# Side-chain swaps in a minibinder against an acetyltransferase

The target is ribosomal-protein-alanine acetyltransferase from Hyphomicrobiales.

Target sequence: MSDALRTEQVSVAHAEILSALHGRCFSDAWSPESMASLFATPGMLGVIATEHASDQPVGFVLMRAIDGEAEILTIGVLPEARGTGIGTFLLGIMLEEGISTVFLDVAEDNEAALRLYRSSEFEVVGRRAAYYKREDGTRVDSLTMKRVVG

Starting binder: MRRAELEGLEALSPEERRRLRALMREVVRREGLDDADPADDLHAALHHLMRELGIPEDPPILVVYDEAGEEVQRHELDAPPHDPLRRKFPPQVI

The predicted pose of the binder on its target:
């Protein structure tokens, strides 16, 4: 898997491509302006993963890290590239950045993400009832998950 | 009104338990729990105290119940509250 991918550390210069990738993954895409504004925040880190063979970006992760503790703000894999281990790869790369503890929030009904995080040694450490509002008006709990690194 | 409780205090000394409980009562009295911001303030205060005391392997848990007695929030205190950024950037993960 890792031989098939290369990575690039992201900065404000990537705001347009990050917005485009995010929009391929999520219906409520963050605009290029919103992406750019994140990089004014201290502790922003991120990676774009690109397939060697096609030279096409296929996934990304953005996180905020302060004093070795990190929160994943968003992580995405393009629909056509899912199920090939790219999410696991992205999580592994971020853990090599001197980070000792990683947190994320995920919707309770996001089965694919939960499988990814549990297989990556994340455990549930919190819950907020009715946090996500769906388009049909129903609400879904959020789970806070934690991984301790090394 | 909403109610807050602490669970998992057995790894703490009696003095540490008293400090956490006293802080919780003070913050709840001062700020209330009836909307999301006061619960985040309580979570932040308790998390900060846990970092000062040294976070045990099994950290204490903050639990918030609504007026009907239903659990509406649960947080291990080694986890920080939501970053204020989350108001503009809700979690979006795969």
């Amino acid at each position: 898997m890792s031989d098939a991918l290369r990575t690039e550390q992201v900065s404000v210069a990537h705001a347009e491509i990050l917005s485009a990738l995010h929009g391929r993954c999520f219906s409520d895409a963050w605009s290029p302006e919103s992406m750019a504004s994140l990089f004014a925040t201290p502790g922003m880190l991120g990676v774009i993963a690109t397939e060697h063979a096609s030279d096409q970006p296929v996934g990304f992760v953005l996180m905020r890290a302060i004093d070795g503790e990190a929160e994943i703000l968003t992580i995405g894999v393009l629909p056509e590239a899912r199920g090939t281990g790219i999410g696991t790869f992205l999580l592994g790369i971020m853990l090599e950045e001197g980070i000792s503890t990683v947190f994320l929030d995920v919707a309770e009904d996001n089965e694919a993400a939960l499988r990814l995080y549990r297989s990556s040694e994340f455990e549930v450490v919190g819950r907020r009832a009715a946090y996500y509002k769906r388009e049909d008006g129903t609400r879904v709990d959020s789970l806070t998950m934690k991984r301790v690194v090394g | 009104m909403r109610r807050a409780e602490l669970e998992g205090l057995e790894a703490l000394s009696p003095e540490e338990r008293r400090r956490l409980r006293a802080l919780m009562r003070e913050v709840v009295r001062r700020e209330g729990l009836d909307d999301a911001d006061p619960a985040d303030d309580l979570h932040a205060a308790l998390h900060h105290l846990m970092r000062e005391l040294g976070i045990p392997e099994d950290p204490p848990i903050l639990v918030v119940y609504d007026e009907a007695g239903e659990e509406v929030q649960r947080h291990e205190l080694d986890a920080p509250p939501h970053d204020p950024l989350r108001r503009k950037f809700p979690p979006q993960v795969i």

Every structure and binding change here is a computational prediction, not an experimental observation.

## Step 1: p.Glu71Thr/p.Ala79Gly

In the binder's loops, Glu71 grazes target Ala129 and Ala79 rests on target Phe103. True or false: this variant and the starting design bind about equally?

False; predicted binding is far worse, with no reliable placement. Glycine may cost a hydrophobic contact and loosen the loop, though either swap could be responsible.

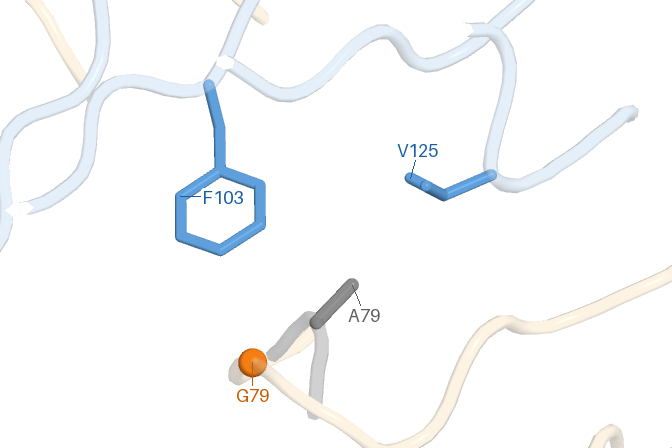
p.Ala79Gly overlaid on the earlier pose, with the old side chain gray, the new orange, and target Phe103 and Val125 blue. Dashes in these pictures mark polar contacts in a single prediction; only those that persist from model to model count as bonds in the text.

## Step 2: p.Asp83Phe/p.Val93Trp

Binder loop residue Asp83 forms a salt bridge with target Arg64, while Val93 nestles among target Ile75, Val106 and Tyr117. Gain, loss or wash?

A large predicted loss, leaving the pose uncertain. Phenylalanine cannot keep the salt bridge, and tryptophan probably overfills valine's pocket.

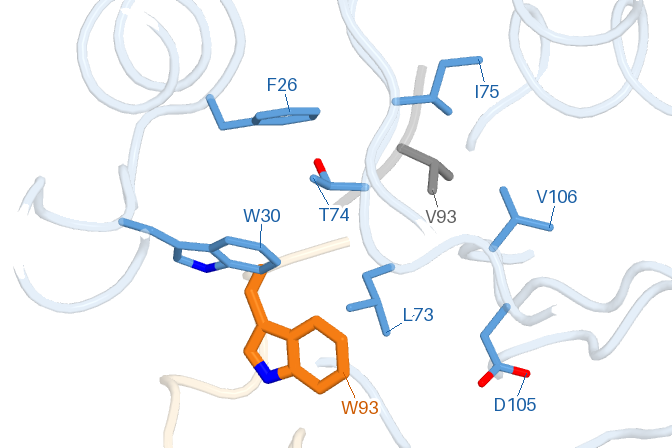
p.Val93Trp overlaid on the earlier pose, near target Ile75 and Val106.

## Step 3: p.Arg74Gln/p.Gln92Tyr

Binder strand residue Arg74 pairs backbones with target Arg127. Loop residue Gln92 has several hydrogen-bond partners, including target His22, Asp28 and Trp30. Would these swaps hurt?

Yes, they are predicted to hurt badly, and no dependable pose emerges. Since glutamine can still pair backbones, the bulky tyrosine seems the likelier cause.

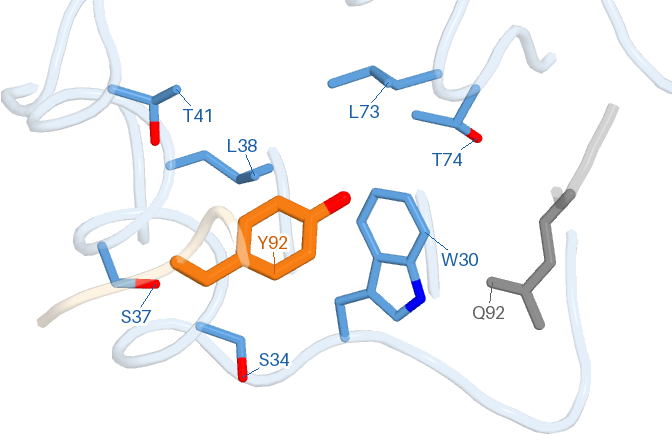
p.Gln92Tyr overlaid on the earlier pose, near target Trp30 and Leu38.

## Step 4: p.Arg74Lys/p.Ile94Met

Binder Arg74 pairs with target Arg127, and the terminal Ile94 lies against target Cys25, Phe26 and Arg82. Is this a gain-of-binding variant?

No, it loses predicted binding. Both positions keep their contacts and methionine adds target Gly76, but binder His82 loses its hydrogen bonds to target Asp105 and Arg128, which may explain the decline.

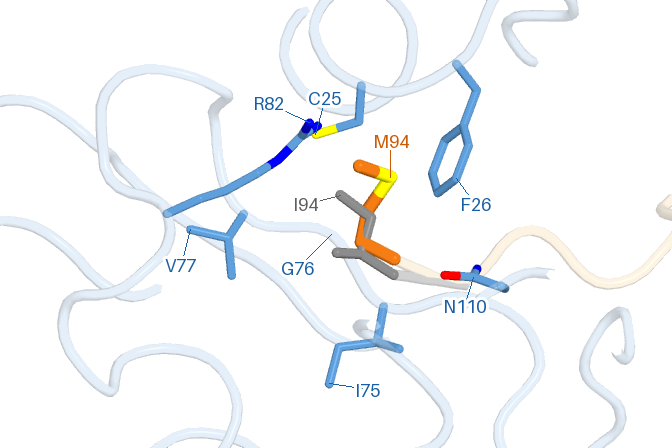
p.Ile94Met beside target Cys25, Phe26 and Arg82.

## Step 5: p.Met24Val/p.His75Thr

Met24, in the binder's first helix, has no lasting target contact; strand residue His75 leans on target Arg128. Would you keep this variant or drop it?

Keep it; predicted binding improves, making it the running best. Thr75 only skims the target, while binder Leu85 gains contact with target Arg64. Threonine's preference for strands may help, but neither swap is tested alone.

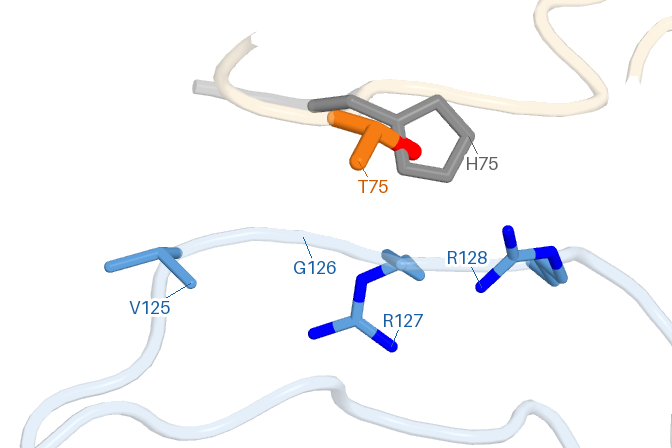
p.His75Thr alongside target Val125 through Arg128.

## Step 6: p.Glu71Ser/p.Asp78Tyr

Binder Glu71 brushes target Ala129, and loop residue Asp78 forms a salt bridge with target Lys146. True or false: this variant and the running best bind about equally?

False; modelled binding is far worse, and the pose is unresolved. Losing the charge pair is a plausible cause, although both variants altering binder Glu71 fare badly.

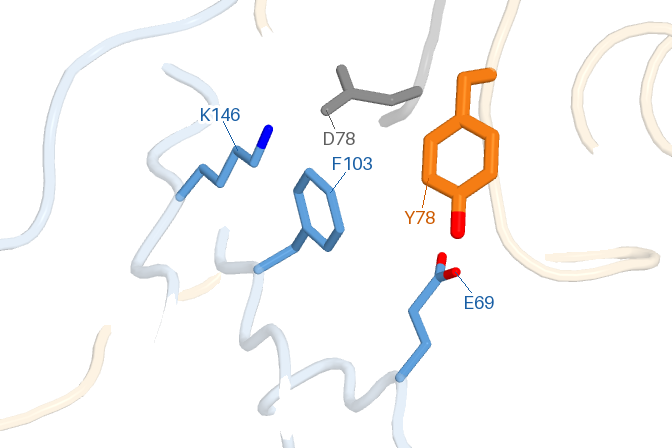
p.Asp78Tyr overlaid on the earlier pose, near target Phe103 and Lys146.

## Step 7: p.Leu85Phe/p.Gln92Glu

Leu85, in the binder's third helix, touches target Leu38, Thr41 and Arg64. Binder Gln92's hydrogen bonds include those to target His22 and Trp30. Gain, loss or wash?

A predicted wash, so the running best stands. The binder shifts: Phe85 meets target Trp30, Ser34 and Leu38, while Glu92 retains only target Phe26. New contacts, including a salt bridge from binder Glu76 to target Lys146, may offset the lost hydrogen bonds.

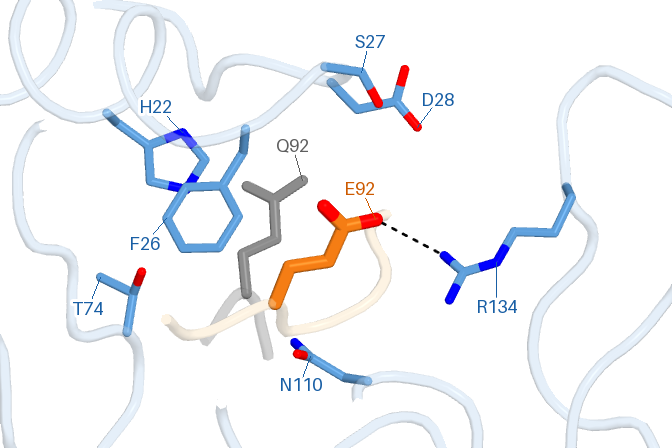
p.Gln92Glu near target His22, Phe26 and Asp28.

## Step 8: p.Phe89Asp/p.Pro90Arg

Binder loop residue Phe89 covers target Trp30, Ser34 and Leu38, and neighboring Pro90 just reaches that tryptophan. Would these swaps weaken binding?

Yes, severely, the model predicts. The pose moves, leaving Asp89 only glancing off target Asp28, and Arg90 off target Asp105 and Tyr132. A carboxylate probably cannot replace a ring on this largely hydrophobic patch.

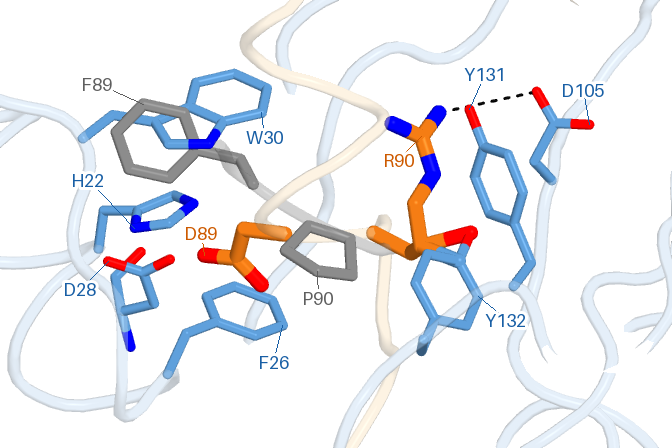
p.Phe89Asp/p.Pro90Arg near target Asp28, Trp30 and Tyr132, with the old binder overlaid on the new pose.

## Step 9: p.Pro80Asn/p.Val93Met

Binder loop residue Pro80 sits against target Glu71 and Phe103, and Val93 against target Ile75, Val106 and Tyr117. Does this variant gain binding?

No, predicted binding falls sharply, with no trustworthy pose. The loop may need proline's rigidity, or methionine may be too long for the pocket.

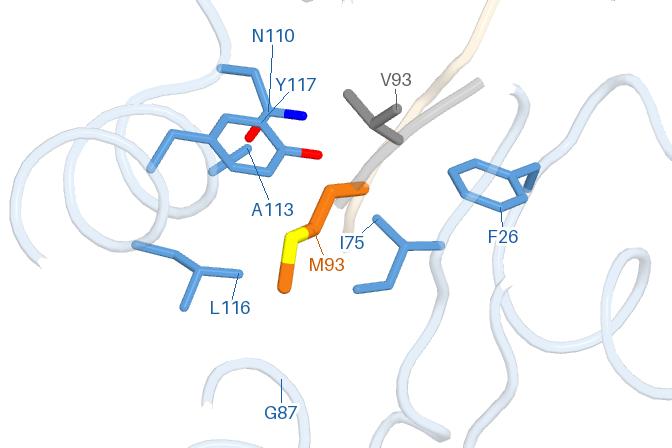
p.Val93Met near target Ile75, Asn110 and Tyr117.

## Step 10: p.Pro81Asn/p.Arg86Ile

Binder loop residue Pro81 makes no consistent contact, whereas helical Arg86 forms salt bridges with target Glu71 and Asp105. Keep or drop?

Drop it; predicted binding suffers greatly, and the binder's position becomes doubtful. Isoleucine cannot complement the acidic pair, a likely cause, though losing proline may contribute.

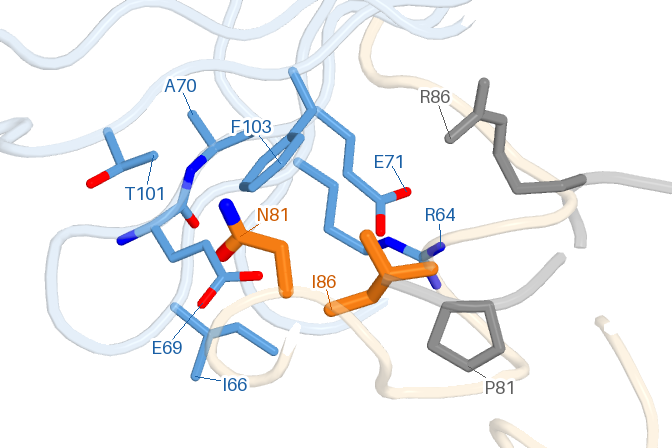
p.Pro81Asn/p.Arg86Ile overlaid on the earlier pose, near target Arg64, Glu71 and Phe103.

## Step 11: p.Gln73Met

Binder strand residue Gln73 lies against target Arg128. True or false: this variant and the running best bind about equally?

False; it is predicted to bind better and becomes the running best. Met73 keeps the contact, and binder Glu76 gains a salt bridge with target Lys146. Methionine may better suit the hydrocarbon part of arginine's side chain.

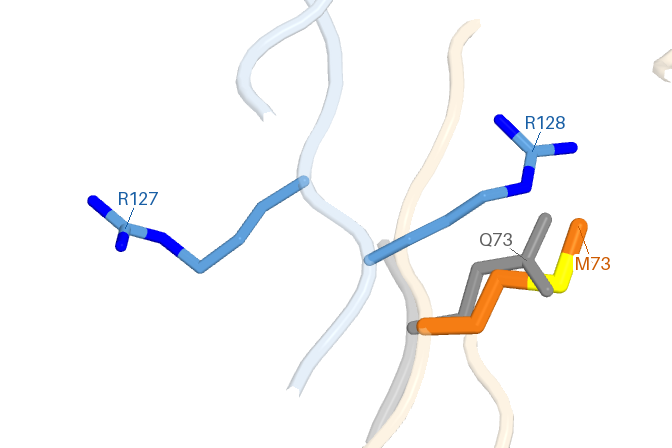
p.Gln73Met beside target Arg127 and Arg128.

## Step 12: p.Ala79Gln

Binder Ala79 rests on target Phe103. Gain, loss or wash?

A large computed loss, without a convincing pose. This lone swap suggests that a long polar side chain fits poorly against the ring.

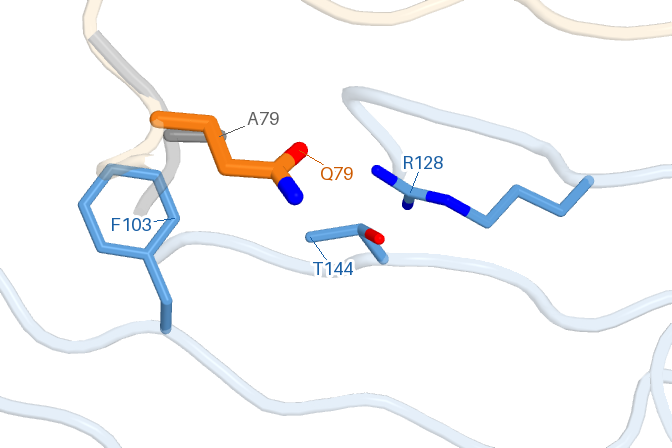
p.Ala79Gln near target Phe103, Arg128 and Thr144.

## Step 13: p.Met73Asp

Binder Met73 lies along target Arg128. Would aspartate hurt?

Yes, it is predicted to hurt. Asp73 forms a salt bridge with that arginine, but binder His43 loses its hydrogen bond to it. Nonpolar packing may be worth more here than charge pairing, and aspartate generally suits strands poorly.

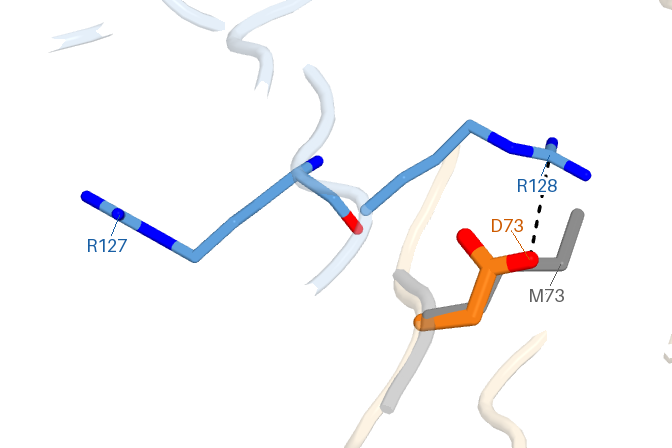
p.Met73Asp beside target Arg127 and Arg128.

## Step 14: p.Arg51Tyr/p.His82Phe

Arg51, in the binder's second helix, pairs with target Glu69. Loop residue His82 hydrogen-bonds to target Asp105, Arg128 and Tyr131. Should this count as a gain-of-binding variant?

No, expected binding is far weaker, and the model cannot settle on a pose. The swaps remove both a charge and histidine's polar nitrogens; either loss could matter.

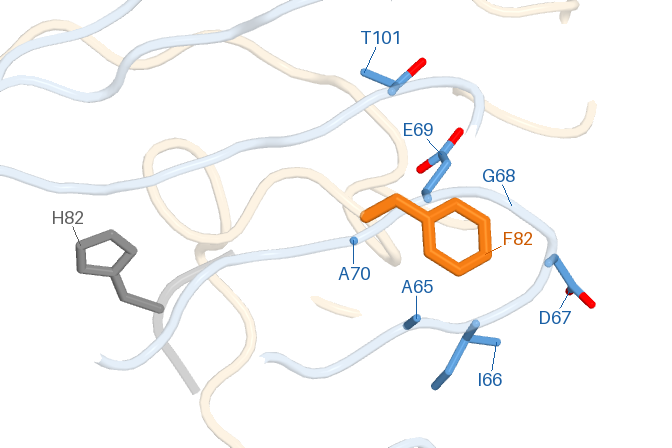
p.His82Phe overlaid on the earlier pose, near target Ile66 and Glu69.

## Step 15: p.Phe89Gly

Binder Phe89 spans target Trp30, Ser34 and Leu38. Would you keep or drop the glycine variant?

Drop it; predicted binding is far worse, with no credible placement. The ring is probably an anchor, though glycine's flexibility may add to the damage.

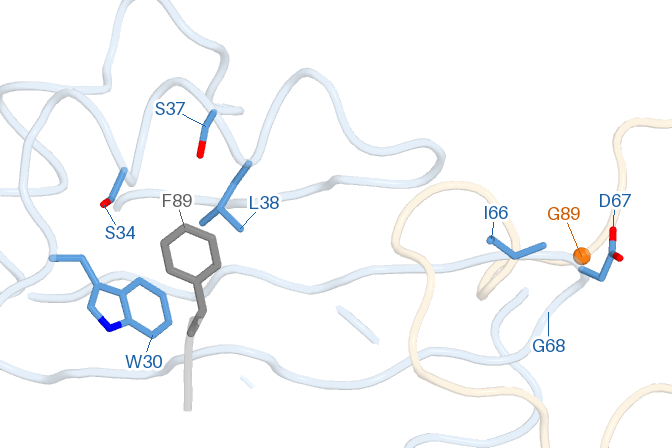
p.Phe89Gly overlaid on the earlier pose, near target Trp30, Ser34 and Leu38.

## Step 16: p.Pro38Glu/p.Pro90Lys

Pro38, in the binder's second helix, has no persistent contact; Pro90 lightly touches target Trp30 and Tyr132. True or false: this variant roughly matches the running best?

False; predicted binding improves, and both swaps carry forward. Binder Lys90 lies against target Tyr131 and hydrogen-bonds to its backbone, perhaps outweighing repulsion from nearby target Arg139. Binder Glu38 stays off the interface but could help indirectly.

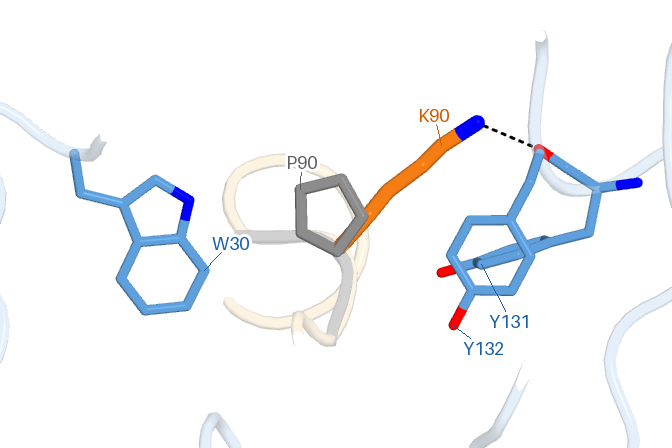
p.Pro90Lys near target Trp30, Tyr131 and Tyr132.

## Step 17: p.Arg86Gln

Binder Arg86 bridges target Glu71 and Asp105. Gain, loss or wash?

A predicted loss. Gln86 makes only a hydrogen bond to target Glu71. Together with the isoleucine variant, this suggests that positive charge matters here.

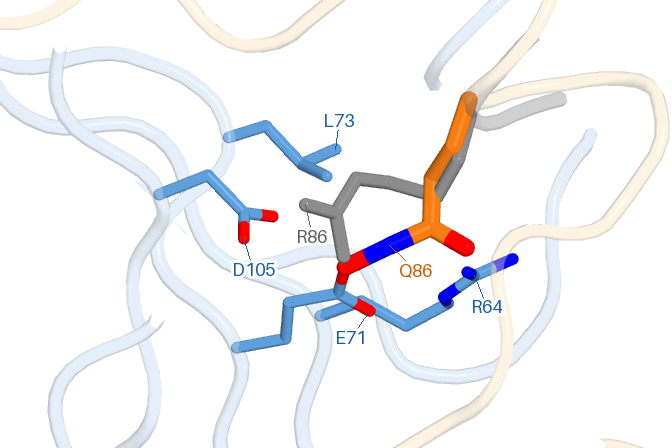
p.Arg86Gln near target Glu71 and Asp105.

## What this target wants from a binder

The overall best is p.Met24Val/p.Pro38Glu/p.Gln73Met/p.His75Thr/p.Pro90Lys, predicted to bind far better than the start.

Final sequence: MRRAELEGLEALSPEERRRLRALVREVVRREGLDDADEADDLHAALHHLMRELGIPEDPPILVVYDEAGEEVMRTELDAPPHDPLRRKFKPQVI

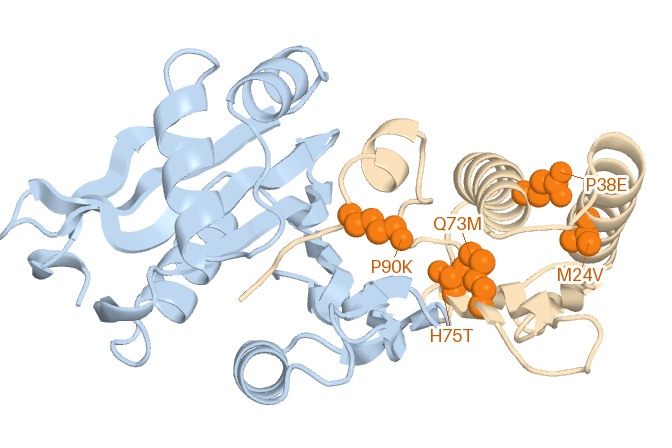
The final complex, with the target pale blue, the binder pale orange and side chains that differ from the start as orange spheres.

The predictions favor a binder strand whose positions 72, 74 and 76 pair backbones with target Ala129, Arg127 and Val125, with methionine at binder position 73 against target Arg128. Single swaps also support a small side chain at binder position 79 against target Phe103, arginine at 86 for target Glu71 and Asp105, and an aromatic ring at 89 over target Trp30 and Leu38.

Paired swaps give less certain support to the binder's polar His82, compact Val93, rigid Pro80 and charged Arg51, Asp78 and Asp83, along with the new Thr75 and Lys90. Binder Gln92 is richly hydrogen-bonded, yet glutamate is tolerated there alongside Phe85.

The predictions disfavor aspartate at binder position 73, glutamine at 79, a neutral residue at 86, removal of the ring at 89 and, more tentatively, extra bulk at 92 or 93.